Student: The target is a Saccharomonospora protein containing the core domain of the adaptor ClpS.

Target sequence: MRSCDDAPVPDYQWFVRIHDDDTTSMIVALYLLHRLCGVAWPQAAQLTVAVQRKGFADVAACASRDEAEGLVVALQRGGLRATLRCR

Starting nanobody: QVQLQESGGGLVQPGSSLRLSCAASGFTFSDFIMHWVRQAPGKGPEWVSSINNYGDLPNYATSVKGRFSISRDNPSKTLYLQMNSLRPEDSAVYYCAANKHIDIGDDRRPLYYRGQGTQVTVSS

A model of the two together, with the target as the first chain:
Amino acid sequence: MRSCDDAPVPDYQWFVRIHDDDTTSMIVALYLLHRLCGVAWPQAAQLTVAVQRKGFADVAACASRDEAEGLVVALQRGGLRATLRCR
Amino acid sequence: QVQLQESGGGLVQPGSSLRLSCAASGFTFSDFIMHWVRQAPGKGPEWVSSINNYGDLPNYATSVKGRFSISRDNPSKTLYLQMNSLRPEDSAVYYCAANKHIDIGDDRRPLYYRGQGTQVTVSS
């Protein structure tokens, strides 16, 4: 993975993944990805398409398990099937 | 030009409170998730707290939950960390950081900016 970073950062080892579950409204998914994960609207749409096509998408990268768990809980309360993953 | 300037650190006794500030410029502040990260001598960086774009979803490391409170003021482009009941193990350089979701697991890491830090020392 190659990117332009301006400063040293913690290693982002924890990812939040959402899964296709047939009951999730695309509008709800778009909203929650934007509101909770900070995803811009066009990218949120791309992620929801990816979930339908691949069955899942990674939607946030977190520096700690605690950060990822907090986001997973928030997404689950909003009605999304979300899990945390370690790289 | 992106700038994140932390302030409010200092030398305090255990049990004291401090309020850290981070003034941001050079980017659209309200588009970014904001974070506090700390680093003690000889240790790797430790995530402390995050807050979403809208300021209504704070999140905390277990070690600081109940003692620290993160907030942001989008009109003034400022991030805050209220640190109460400080302990010697909270001593570290505290960094303000910002990221914006772009791509994950494809070609790019999240965009990440970090300030130069403010020293917090808690000692008797």

Where does the nanobody sit?

Tutor: Its CDR2 meets the target's helices around R35 and E67, its CDR3 reaches the strand at V59 and A60 and the loop at Y12, and its framework touches P10 and D66. Numbering is sequential along each chain, not an antibody scheme. All structures and outcomes here come from computational prediction, not from an assay.

Student: Is binding lower or higher after the binder mutations Y54S, D56W and L57W?

Tutor: Far lower, as predicted, so the start remains the baseline, our best design so far. There, binder Y54 hydrogen-bonds to target H34, D56 pairs with target R35, and L57 rests on target L36 and A74. Losing both the ring and the charge plausibly hurts, but this candidate has no reliable pose, and no single mutation can be blamed.

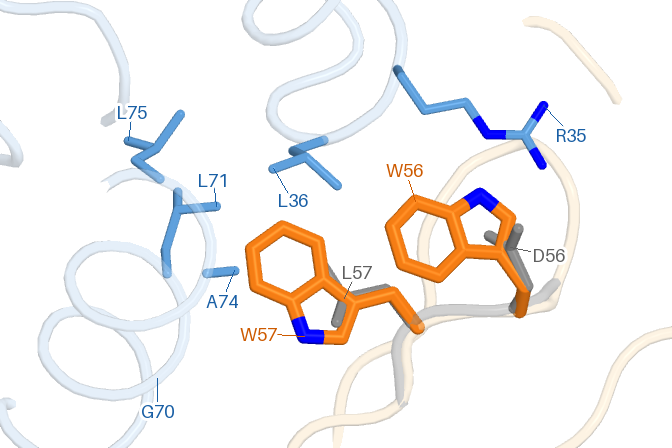
L57W and D56W overlaid on the baseline pose near target R35, L36 and A74, with old side chains gray, new ones orange and target residues blue. Each close-up shows one of several predicted models, with close polar atoms joined by dashes; some don't hold up in repeat predictions, and the text doesn't count them.

Student: Does the candidate with Y112R and Y113R bind more tightly than the baseline?

Tutor: No; predicted binding is far weaker, and its placement is uncertain. Binder Y112 normally lies against target V9 and Y12, while Y113 makes no lasting contact. Two positive charges may suit that patch poorly or disturb CDR3 itself.

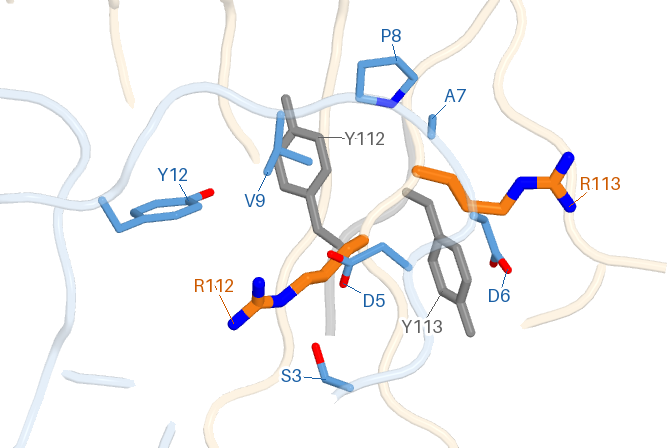
Y112R and Y113R overlaid on the baseline pose near target D5, D6, V9 and Y12.

Student: Do Y54D, H101Y and G105F bring a gain in affinity?

Tutor: No, modelled affinity falls sharply. Besides removing the Y54 ring, they replace binder H101, which touches target V39 and hydrogen-bonds to the V59 backbone. Binder G105 has no steady contact but may give the loop flexibility. Without a dependable pose, the cause stays open.

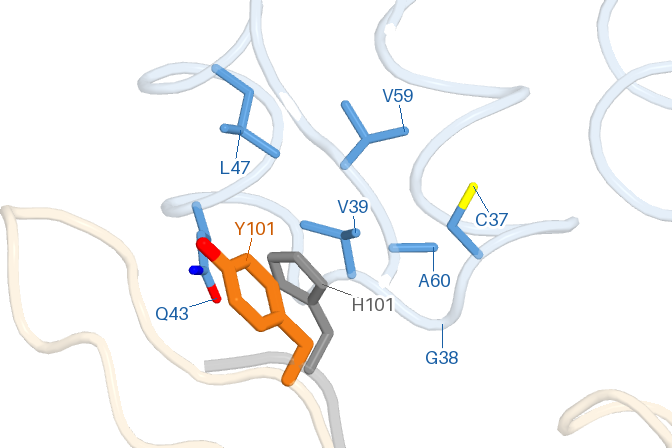
H101Y overlaid on the baseline pose near target V39, V59 and A60.

Student: Is D103F harmful or helpful to the complex?

Tutor: Very helpful in the prediction, and it joins the baseline. In CDR3, the aspartate only grazes target Q43, and the phenylalanine only grazes target A61. The pose shifts, bringing binder Y112 onto target P10 and breaking binder N59's hydrogen bond to the target E67 backbone. A nonpolar ring may suit this region better than a charge, though these contacts don't explain so large a gain.

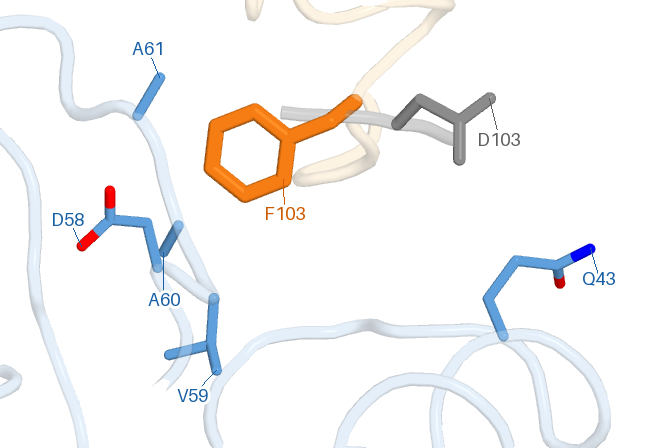
D103F with target Q43, V59 and A61.

Student: Is binding lower or higher after R108L?

Tutor: Neither; it is predicted to be essentially the same, so R108 stays. This CDR3 arginine leans on target D58, whereas leucine also covers F15, A60 and A61. Elsewhere, binder N59 regains its bond to target E67 and F103 reaches target V39 and L47, but binder S50 loses its E67 bond. The changes may cancel.

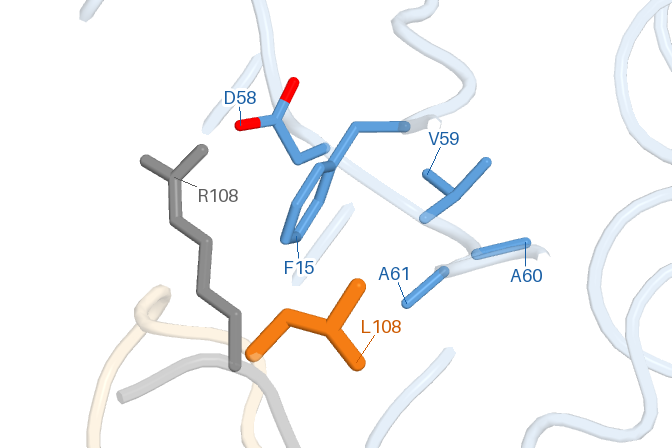
R108L with target F15, D58, A60 and A61.

Student: Does the H101I candidate bind more tightly?

Tutor: No; computed binding is far weaker. The baseline's histidine sits against target A60, while isoleucine hardly reaches A61 and the pose moves. A branched side chain that cannot hydrogen-bond seems a poor substitute for the flat, polar ring.

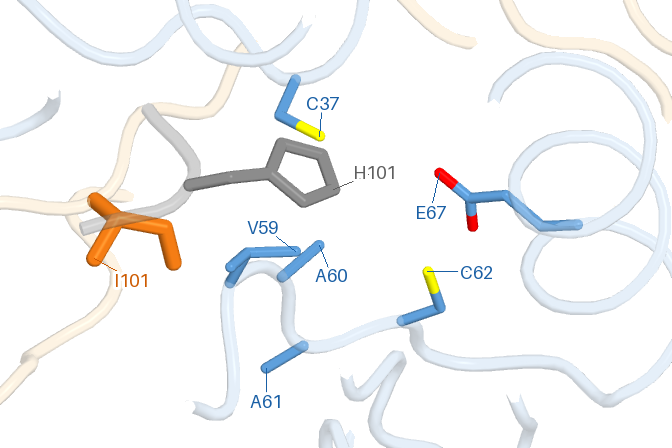
H101I with target C37, A60 and A61.

Student: Is P110W a gain-of-affinity mutation?

Tutor: No, it reduces predicted affinity. Tryptophan keeps this CDR3 proline's contact with target Y12 and adds A61, but the binder shifts and its framework W47 leaves target A63. The ring may be too bulky to fit without displacing other contacts.

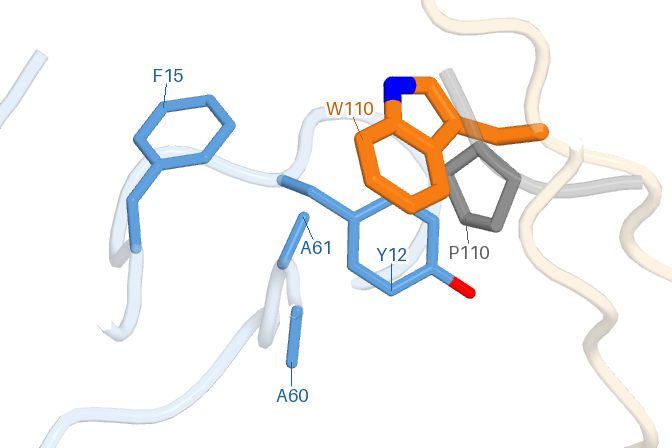
P110W with target Y12, F15 and A61.

Student: Is P110V harmful or helpful?

Tutor: Helpful, by the prediction, and it is carried forward. Valine touches target Y12 just as proline does, so the contacts offer no explanation. Perhaps it relaxes the backbone while staying compact and nonpolar.

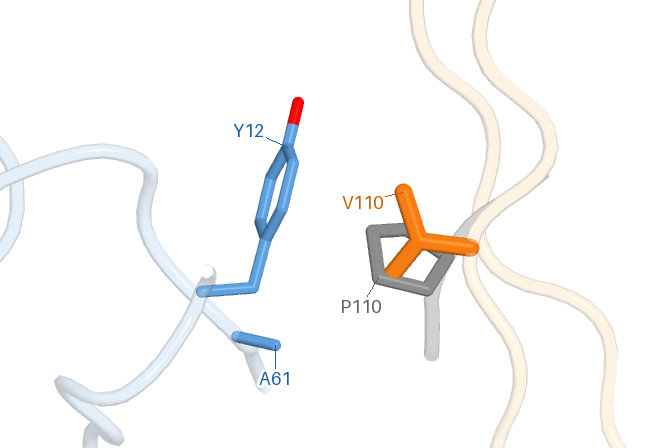
P110V with target Y12 and A61.

Student: Is binding lower or higher after R108L together with Y112W?

Tutor: Predicted binding is higher, and both enter the baseline. Leucine trades arginine's hydrogen bond to the target D58 backbone for broader packing across F15, D58, A60 and A61. Tryptophan keeps tyrosine's contacts with target P10 and Y12, and binder H101 gains a bond to the target C37 backbone. R108L alone is neutral on an earlier baseline, so the gain may come from tryptophan or from the combination.

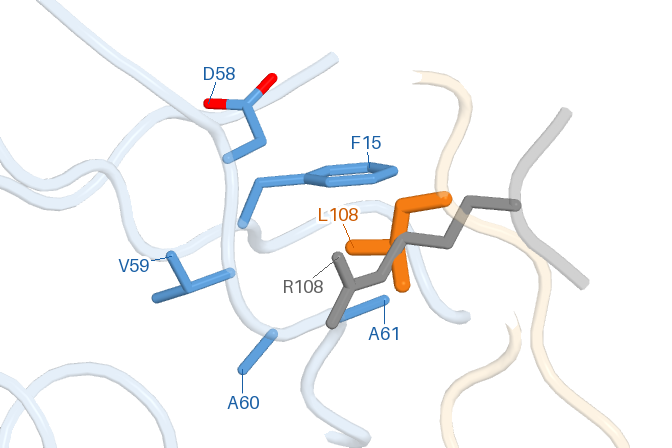
R108L with target F15, D58, A60 and A61.

Student: Does the candidate with N99Y, F103N and L108I bind more tightly?

Tutor: No; it is expected to bind more weakly. Binder F103 now nestles among target V39, Q43, L47 and V59, and asparagine loses both valines. Isoleucine covers much the same patch as leucine, and binder position 99 makes only glancing contact either way. Lost nonpolar packing is a plausible cause, though it isn't isolated.

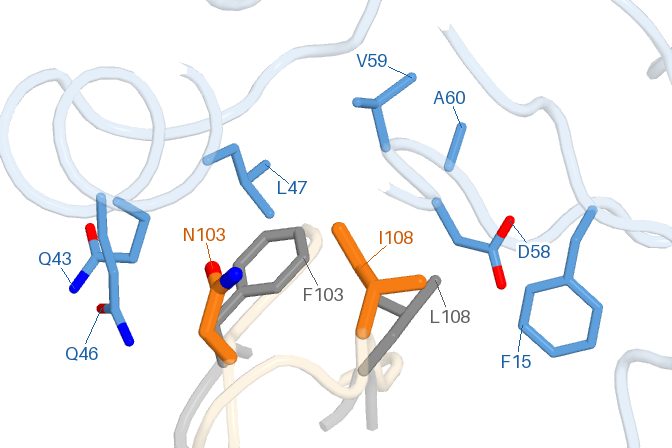
L108I and F103N with target F15, Q43, L47 and V59.

Student: Is D56E a gain-of-affinity mutation?

Tutor: No, computed affinity drops. Either acid forms a salt bridge from CDR2 to target R35, but binder H101 loses its bond to the target C37 backbone. The longer side chain may seat the binder less well even with the charges paired.

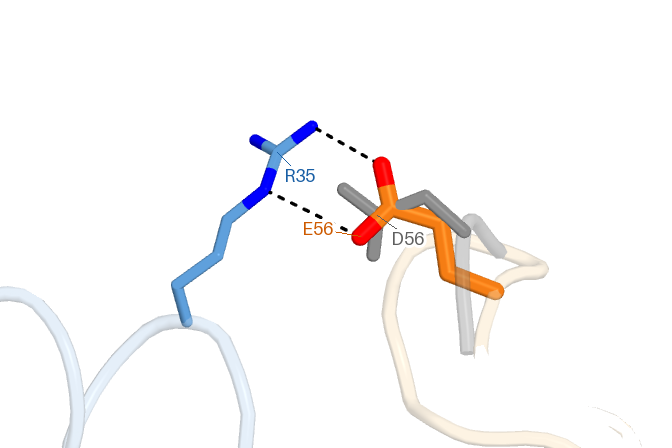
D56E with target R35.

Student: Is Y54W harmful or helpful?

Tutor: Harmful, as modelled. Tryptophan still lies against target H34 and R35 but lacks tyrosine's hydrogen bond to H34. Binder H101 also loses its bond to target C37, although N59 regains one to target E67. This suggests that tyrosine's hydroxyl matters as well as its ring.

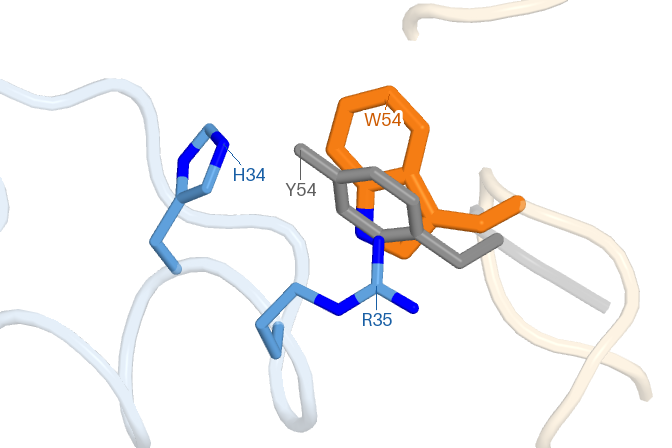
Y54W with target H34 and R35.

Student: Is binding lower or higher after H35A, L57W and W112E?

Tutor: Higher in the prediction, so all three join the baseline. Binder W57 extends leucine's contacts with target L36 and A74 to G70 and L71, a nonpolar surface suited to a broad ring. Binder E112 gives up target P10 but hydrogen-bonds to Y12, and in CDR1, alanine drops histidine's faint contact with target A63 and E67. The credit can't be divided, but W57 is evidently tolerated with Y54 and D56 intact.

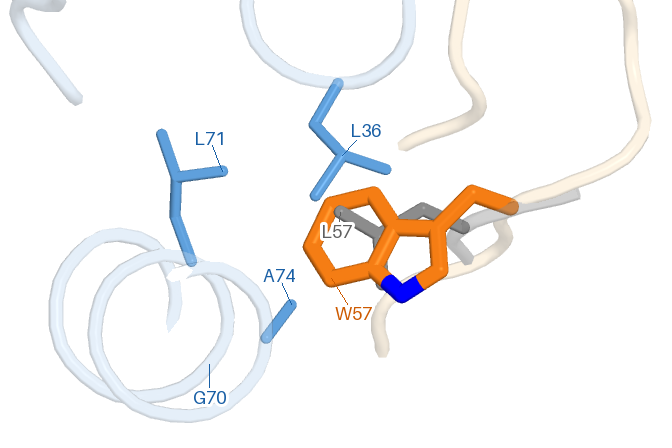
L57W with target L36, G70, L71 and A74.

Student: Does the candidate with Y54R and E112P bind more tightly?

Tutor: No; predicted binding is far weaker, with no trustworthy pose. Both mutations remove hydrogen-bonding side chains, the partners of target H34 and Y12 respectively. Arginine might also repel target R35, and proline might distort CDR3.

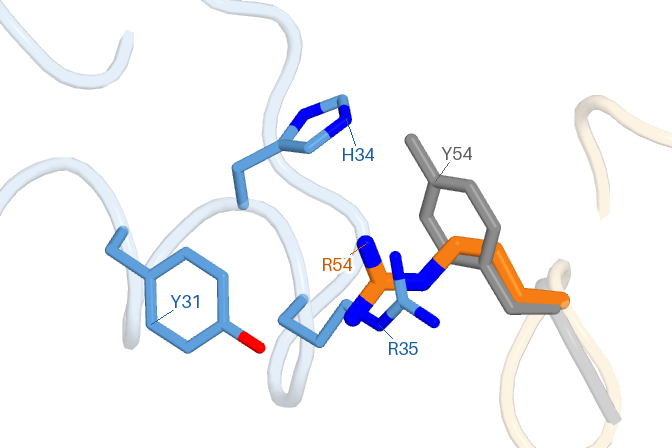
Y54R overlaid on the baseline pose near target Y31, H34 and R35.

Student: Is S50D a gain-of-affinity mutation?

Tutor: No, it greatly reduces predicted affinity. This CDR2 serine hydrogen-bonds to target E67, whereas aspartate presses a like charge against it. Repulsion is the likely cause, and binder N59 and T62 also lose bonds to target E67 and D66.

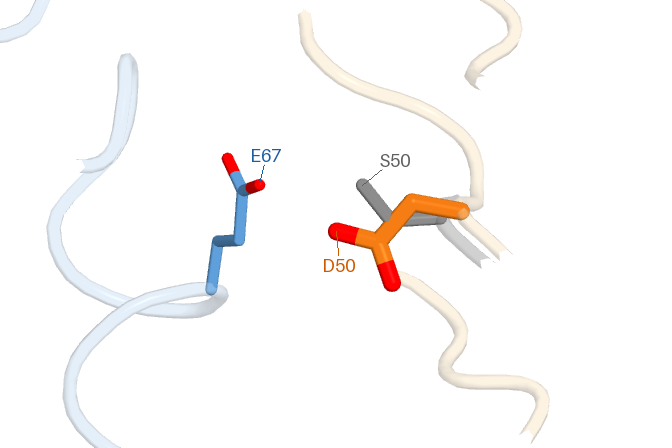
S50D with target E67.

Student: Is E112Y harmful or helpful?

Tutor: Neither; it is computed to be roughly neutral, so E112 stays. Tyrosine exchanges the hydrogen bond to target Y12 for added contact with P10, while binder N99 picks up a bond to Y12. The two arrangements seem to serve about equally.

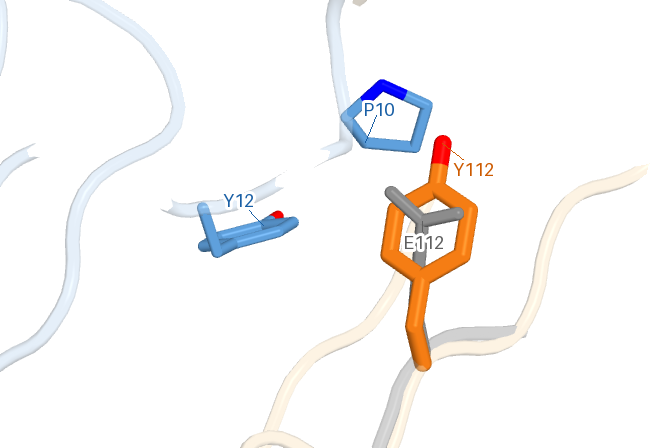
E112Y with target P10 and Y12.

Student: Is binding lower or higher after W57F with E112Y?

Tutor: Neither; predicted binding is essentially the same, and the baseline stands. Phenylalanine loses target G70 but keeps L36, L71 and A74, while binder Y112 lies along target V9, P10 and Y12. Since E112Y alone is neutral, the smaller ring at 57 appears sufficient.

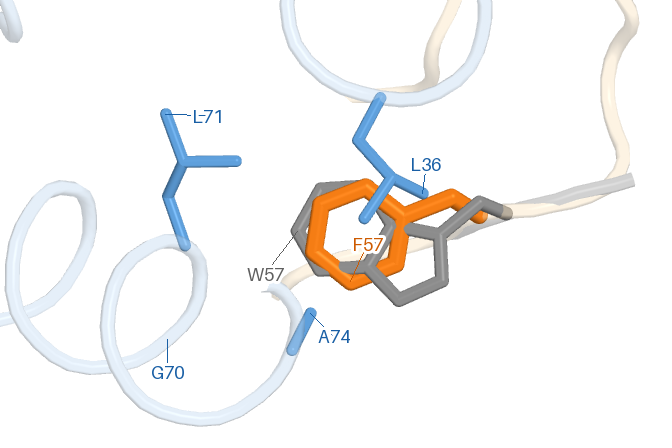
W57F with target L36, G70, L71 and A74.

Student: Does the candidate with N52Q, W57F and F103T bind more tightly?

Tutor: No; modelled binding is far weaker. The hydrogen bond from binder position 52 moves from the backbone of target R35 to that of L36. Threonine gives up phenylalanine's nonpolar cluster and merely brushes target Q43. The pose shifts, and binder Y54 leaves target H34. F57 keeps tryptophan's contacts, so the other two mutations are likelier causes.

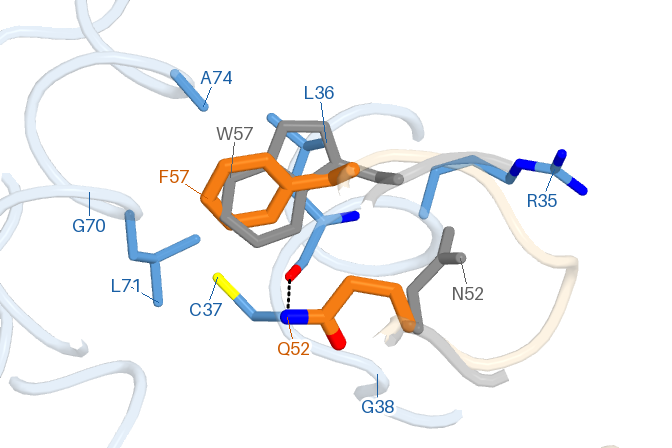
W57F and N52Q with target R35, L36, L71 and A74.

Student: Which design ranks best overall?

Tutor: The one carrying H35A, L57W, D103F, R108L, P110V and Y112E relative to the start. It is predicted to bind far better than the start, with a confidently modelled interface.

Its sequence: QVQLQESGGGLVQPGSSLRLSCAASGFTFSDFIMAWVRQAPGKGPEWVSSINNYGDWPNYATSVKGRFSISRDNPSKTLYLQMNSLRPEDSAVYYCAANKHIFIGDDLRVLEYRGQGTQVTVSS

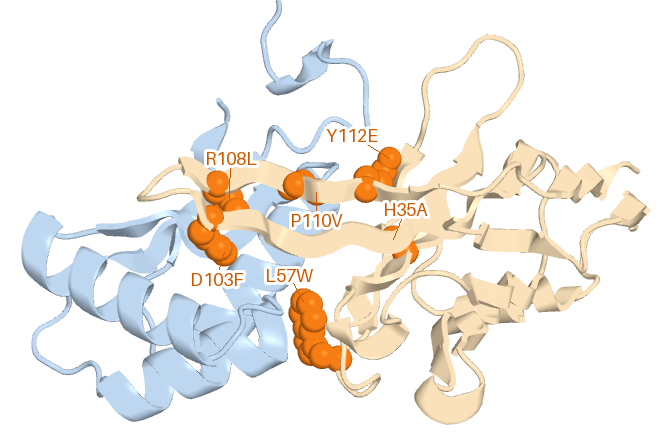
The whole final complex, with the target pale blue, the binder pale orange and side chains that differ from the start as orange spheres.

Student: So what does this target want from a binder?

Tutor: The predictions favor closely fitted polar groups in CDR2: S50 for target E67, N52 for the target R35 backbone, Y54 for target H34, and the short acid D56 for the charge of R35. Beside them, tryptophan or phenylalanine at 57 covers target L36, L71 and A74.

In CDR3, they favor histidine at 101 near target C37 and A61, phenylalanine at 103 against target V39, L47 and V59, and a compact valine at 110 beside target Y12. Leucine at 108 fits the target's F15 patch, though it brings no gain alone. Binder D106 and D107 pair with target K54 and R87 but are untested, and position 112 accepts glutamate or an aromatic ring.

They disfavor an acid at 50, isoleucine at 101, tryptophan at 110, and even the conservative-looking Y54W and D56E. Small polar residues at 103 also fare poorly in the candidates seen. Extra contact alone is no guarantee: it seems to help most when the surrounding polar network survives.